# Fitting a minibinder to a DUF2690 domain

How does a small helical protein grip a surface of strands and loops, where aromatic rings lie among charges and exposed backbone? Covering the rings excludes water, but any polar group covered along with them needs a new partner. Here that surface belongs to a DUF2690 domain-containing protein from Streptomyces sp. NWU339, and the binder has 66 residues.

Target sequence: MPTAHCRDESCFGIDPKYAICKEDAATYCTGTAHSVLVELRFSSTCQAAWAEMSGTSQGDVVRVTNNAGRSRPYTQQWGRDAHTTMVEARNPDAAACARTPRGEVCATKPATTSTAPTPGLGQPVPAERARCPRIRERCITAVQRRA

Starting binder: MPELPKMSDWPKFKSQDDFYDFLDRIGGEEAEAYYLAFQQEQQRHAEEMARHDAEYAARKGLKPAA

Predicted structure:
């Protein structure tokens, strides 16, 4: 499969495996529950995000949703992990969630390893710039969906 | 596009990445056909999920959280 060079909206629906975006991607936020790990992955080159989940089973669903409400789900068909195609996002204004029979897990905590180096006795990354504010708002919105 | 076996007759992949590795090995129009079929299956799952979520939301609207 050829490698796509996309940015912003042109990345929508493209699998990061087949896009240049995978080469500079980093995990910006994580979430854990029920032995499930969810990661929000972001490429600044592409201004695009996707979600990954692990510790999961066939039928579990991982989803990325951007601030405009556009989303890409993926239903796991094989193995113990899965990832979505991309949505356009900035800073990264997106939510990553895994939905399993035991509940929904969203990436709401900043990753300790953003794009900045974290040597030895690590310093926190610049928290203000590394925040995933839309992740928190998405999880609050998910609570509203339950209401 | 080449005709493919039913998805139930596809090789038993170990993971999503194993499926992508398979696509890279076979390449060409056949790989594109597998990928399109895979995307269609994923679209079908997404539509079923959306229907179930809409039913859940409607039920919650009729029965506020206790």
């Amino acid at each position: 499969m050829p490698t796509a060079h996309c940015r912003d909206e042109s990345c929508f629906g493209i699998d990061p495996k087949y896009a240049i975006c995978k080469e500079d991607a980093a995990t910006y936020c994580t979430g854990t529950a029920h032995s499930v790990l969810v990661e929000l992955r972001f490429s600044s080159t592409c201004q695009a995000a996707w979600a990954e989940m692990s510790g999961t089973s066939q039928g579990d669903v991982v989803r990325v949703t951007n601030n405009a409400g556009r989303s890409r789900p993926y239903t796991q068909q094989w193995g113990r992990d899965a990832h979505t195609t991309m949505v356009e996002a900035r800073n990264p204004d997106a939510a990553a969630c895994a939905r399993t029979p035991r509940g929904e897990v969203c990436a709401t905590k900043p990753a300790t390893t953003s794009t900045a180096p974290t040597p030895g006795l690590g310093q926190p990354v610049p928290a203000e710039r590394a925040r995933c504010p839309r992740i928190r708002e998405r999880c609050i919105t998910a609570v509203q969906r339950r209401a | 596009m080449p005709e493919l076996p039913k998805m139930s007759d596809w090789p038993k992949f170990k993971s999503q990445d194993d499926f992508y590795d398979f696509l890279d090995r076979i390449g060409g129009e056949e790989a594109e056909a597998y990928y399109l079929a895979f995307q269609q299956e994923q679209q079908r799952h997404a539509e079923e999920m959306a229907r179930h979520d809409a039913e859940y939301a409607a039920r919650k609207g009729l029965k506020p959280a206790a």

Every structure and binding outcome here is predicted by computation, and none is measured. Replacements are always in the binder, and each design is compared with the best design so far, initially the starting sequence.

## 1. F13->M and K60->S

Together these give a much worse predicted binder. M13 still lies against target W78, while S60 gives up only a glancing contact. Binder F38 and Q42 both lose target Q77. A flexible methionine may support this region less well than a ring, though the two replacements cannot be separated.

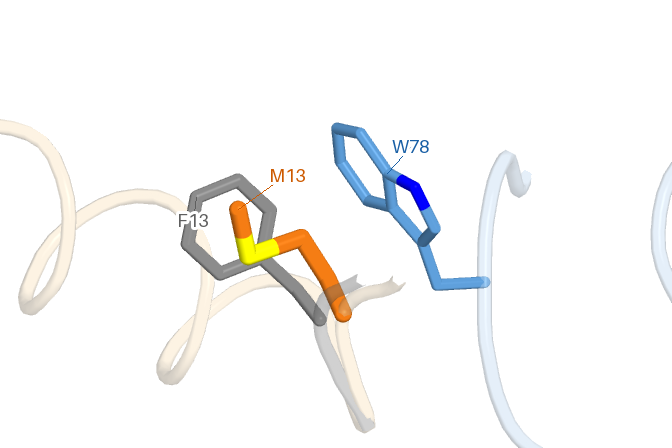
F13->M beside target W78, with the old side chain gray, the new one orange and target residues blue. In every panel, a dashed line is a polar contact in that particular model; the discussion ignores those that don't recur across predictions.

## 2. Y20->F and F38->L

When these enter the starting design, predicted binding improves. In helix 1, F20 keeps tyrosine's packing against target D15, K17, Y18 and H83, without its hydrogen bonds. In helix 2, L38 keeps target W78 but releases Y74 and Q77. The binder shifts, so the smaller side chains may let it settle better. Both are carried forward.

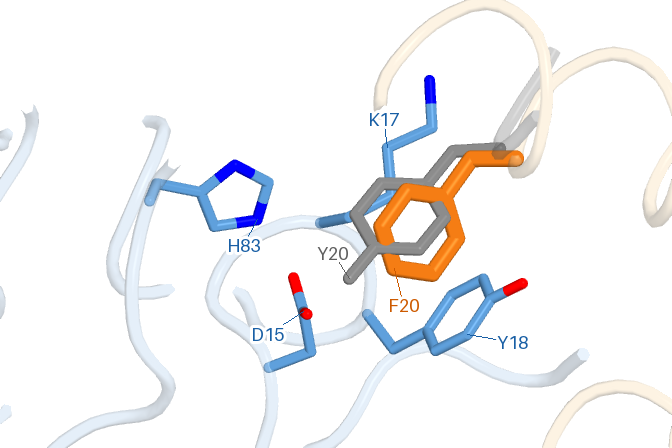
Y20->F among target D15, K17, Y18 and H83.

## 3. F20->K and Y35->F

The predicted effect is strongly unfavorable. The binder docks differently: position 20 loses its whole patch, and position 35 leaves target M1 and Y18. Lysine is a plausible cause, since it brings a positive charge toward target K17.

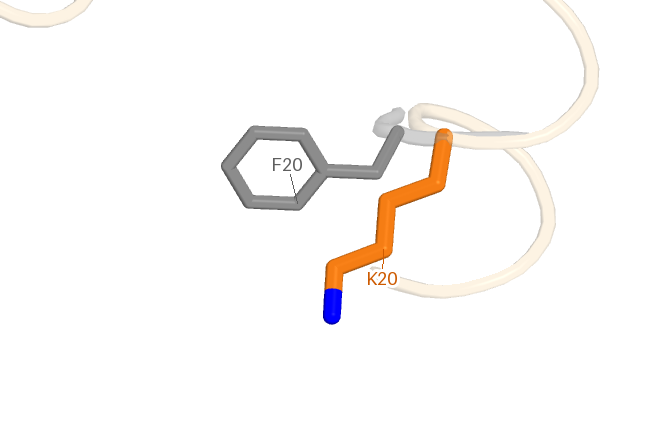
F20->K, with the old binder overlaid on the new placement.

## 4. F13->W and Y35->E

This pair makes a much worse predicted binder. No reliable complex emerges, so the new contacts are unknown. Tryptophan could crowd the spot where F13 meets target W78, and glutamate puts a charge where a ring covered target M1 and Y18.

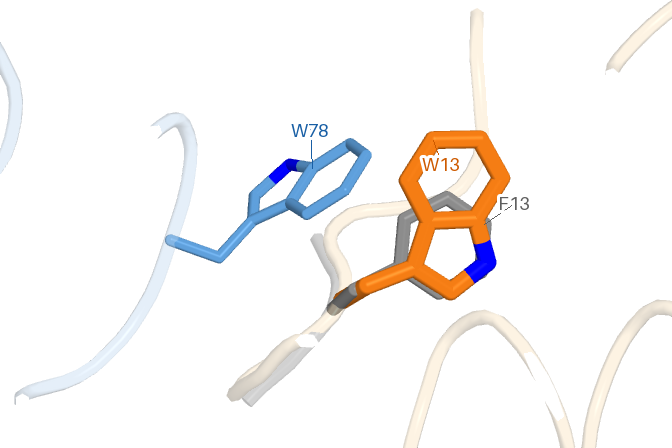
F13->W near target W78, overlaid on the earlier design's placement.

## 5. D24->L and H45->R

With these introduced, predicted binding weakens sharply, again without a trustworthy placement. Binder D24 only grazed target Y18, whereas H45 rested on target T75. A long, charged arginine may fit poorly there, but leucine could also be responsible.

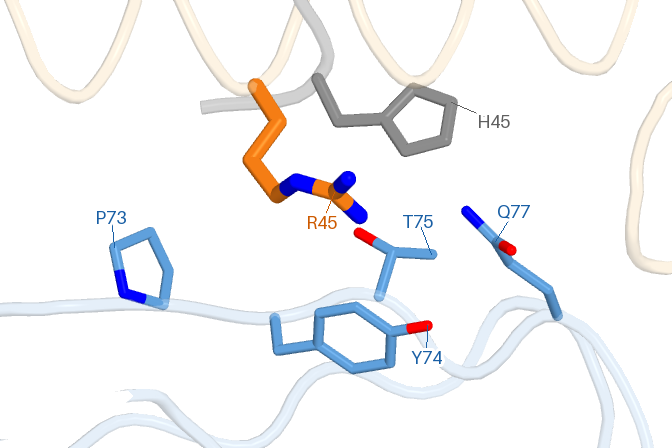
H45->R near target P73, Y74, T75 and Q77.

## 6. Q16->E and Y56->F

The computed effect is strongly unfavorable. Binder Q16 lay against target Y74 and H83, hydrogen-bonding to both the side chain and backbone of H83. Glutamate lacks the amide's hydrogen donor, which may matter. In a different docking arrangement, E16 meets target W78, and F56, at a previously unengaged position, meets target A68, G69 and R70.

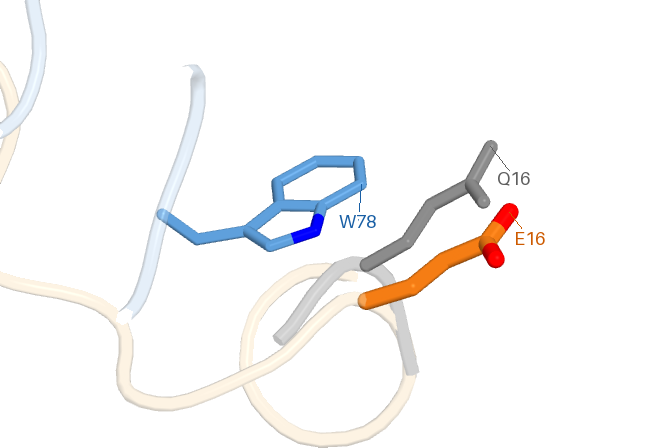
Q16->E with target W78, the old binder overlaid on the new placement.

## 7. K14->R and Q42->N

The result is a worse predicted binder. Loop residue R14 gains a backbone hydrogen bond to target G79. N42 bonds to the backbone of target P73 as well as T75, but no longer packs against T75, and binder Y35 loses target Y18. Extra hydrogen bonds need not mean a better overall fit.

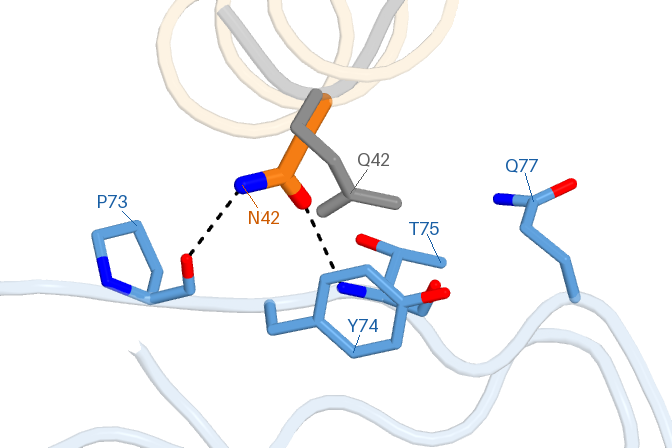
Q42->N beside target P73, Y74, T75 and Q77.

## 8. S15->H and Y56->F

When these are introduced, predicted binding falls steeply. Like serine, H15 merely brushes target W78 and D81, and F56 has no lasting contact. Binder Y35 again loses target Y18, but the contacts hardly explain so large a drop. Y56->F, shared with design 6, is a suspect, though never tested alone.

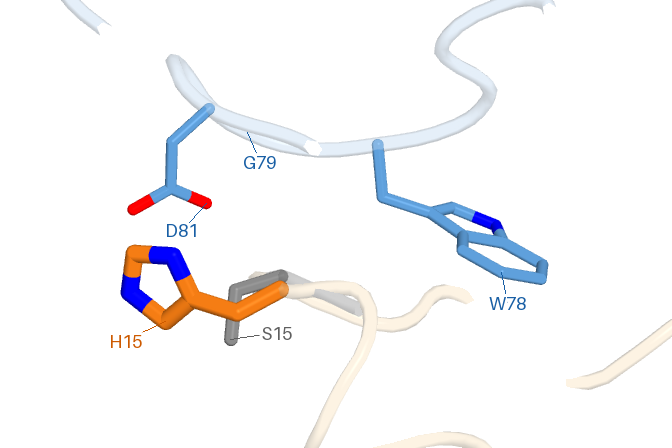
S15->H near target W78, G79 and D81.

## 9. Q43->E and D53->P

The predicted effect is favorable. E43 comes just within reach of target R72, an opposite charge, while P53 abandons a salt bridge to target R99. The binder shifts: its Y35 gains target D15, its A46 meets target P73, and its Y56 hydrogen-bonds to target T75. Proline restricts the backbone and may redirect helix 3, although neither replacement can take sole credit. Both join the best design so far.

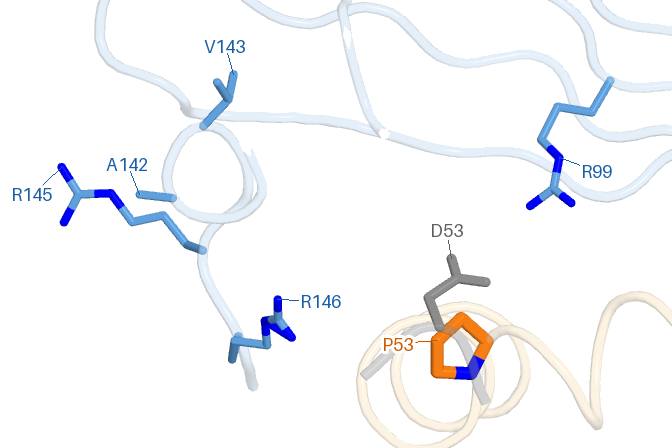
D53->P with target R99, A142, V143, R145 and R146.

## 10. K14->H and A66->H

These bring essentially no change in predicted binding. H14 skims target W78 and G79 as lysine did, and terminal H66 only grazes target R136. Such marginal contacts seem to contribute little, and neither replacement is kept.

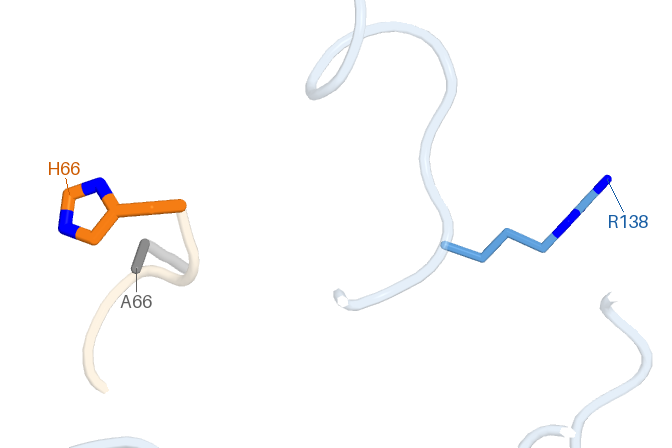
A66->H near target R138.

## 11. F19->W and P64->R

With this pair, predicted binding weakens. W19 still touches target W78, but binder M7 and W10 lose it, suggesting that the larger ring displaces its neighbors. In the tail, R64 trades a faint contact with target R99 for one with P101.

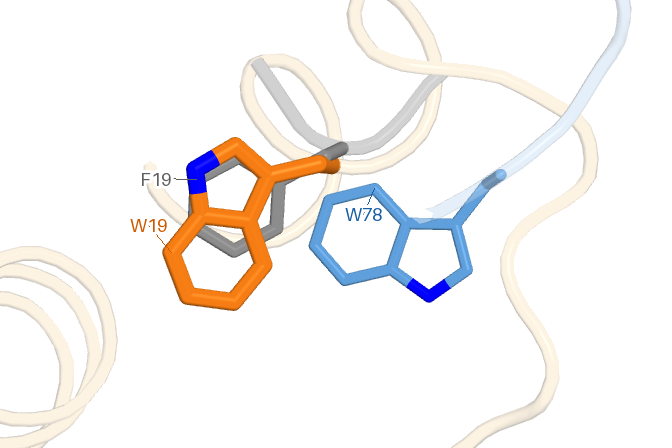
F19->W beside target W78.

## 12. Y35->F and K63->R

The computed effect is neutral, and the pair is not retained. F35 covers target M1, D15 and Y18 just as tyrosine does, so the hydroxyl seems dispensable. This strengthens the suspicion of lysine in design 3. R63 loses target R102 but preserves the backbone hydrogen bonds to target R99 and T100.

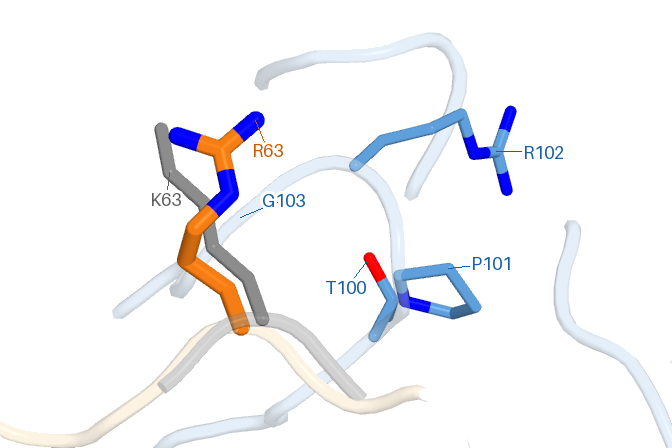
K63->R alongside target T100, P101, R102 and G103.

## 13. F20->I and K60->M

These yield about the same predicted binding and are not kept. I20 holds target K17 and Y18 while losing D15 and H83, and M60 settles against target G59. Position 20 apparently tolerates a hydrophobe without a ring, unless methionine is offsetting a loss.

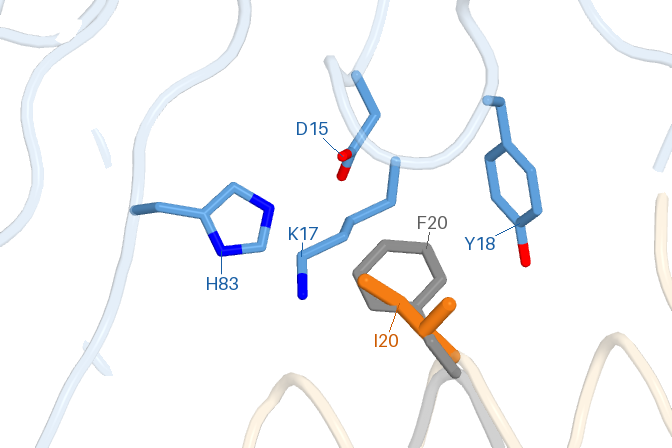
F20->I among target D15, K17, Y18 and H83.

## 14. Q16->N and Y35->L

When these are introduced, predicted binding is essentially unchanged. The shorter N16 retains a hydrogen bond to target H83, and L35 still covers target M1 and Y18. Binder D24 gains a hydrogen bond to Y18, and binder L38 reaches target Y74, perhaps compensating for lost packing. Neither replacement is carried forward.

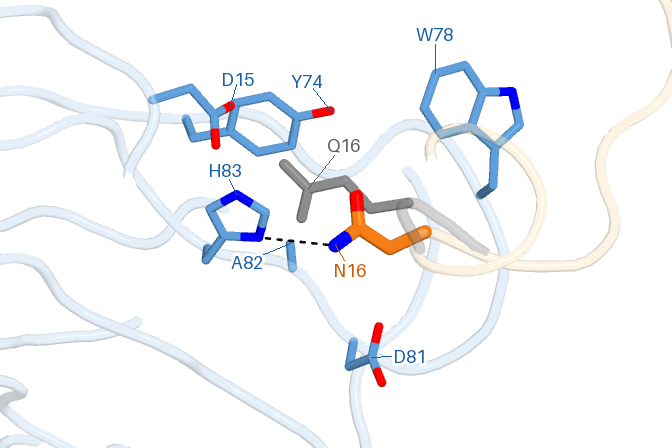
Q16->N with target D15, Y74, W78, D81, A82 and H83.

## 15. A46->W and K63->M

The predicted effect is strongly unfavorable. Binder A46 sat against target P73, but W46 meets target R99 and T100 in a different docking arrangement, and M63 loses the tail's hold. Methionine could make the same backbone bonds as lysine, so tryptophan's bulk is the likelier cause, though unproven.

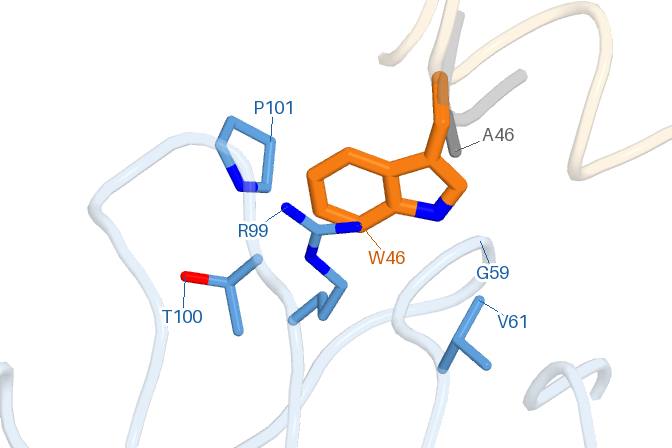
A46->W near target G59, V61, R99, T100 and P101, with the old binder overlaid on the new placement.

## 16. W10->F and F20->Y

This pair leaves predicted binding about the same and is not kept. F10 stays on target W78, although binder M7 loses it. Y20 hydrogen-bonds to target D15 and H83 with no evident net benefit, perhaps because those bonds only replace bonds to water.

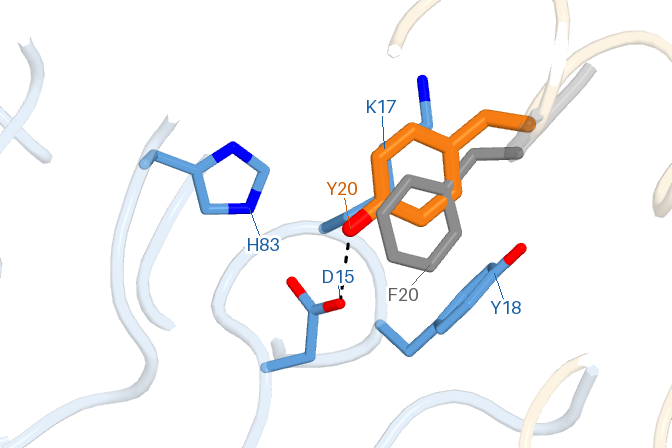
F20->Y among target D15, K17, Y18 and H83.

## What this target wants

The best overall is design 9, carrying Y20->F, F38->L, Q43->E and D53->P. It is predicted to bind better than the start, with a confidently modelled interface.

Final binder: MPELPKMSDWPKFKSQDDFFDFLDRIGGEEAEAYYLALQQEQERHAEEMARHPAEYAARKGLKPAA

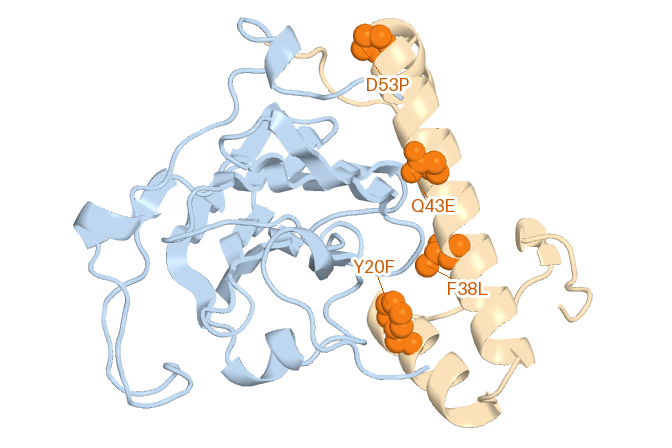
The final complex, with the target pale blue, the binder pale orange and side chains that differ from the start as orange spheres.

Because replacements came in pairs, single-position preferences remain inferences. The predictions favor a hydrophobic cluster around target W78, made of binder M7, W10, F13, F19 and L38, with phenylalanine retained at 13 and 19. Near target Y18, they favor uncharged packing residues: F, Y or I at binder position 20, and Y, F or L at 35. Target H83 is suited by a neutral amide, Q or N, at binder position 16.

Along the target strand from P73 to T75, the favored binder residues are Q42 to reach the backbone, H45 for packing, a small A46 and the hydrogen-bonding Y56. E43 and P53 are favored together, even without the salt bridge to target R99, and K or R at binder position 63 keeps the tail's backbone against target R99 and T100.

The predictions argue against lysine at binder position 20, glutamate at 16 or 35, and tryptophan at 13, 19 or 46. Overall, they favor preserving the fit of these patches over adding bulk or hydrogen bonds.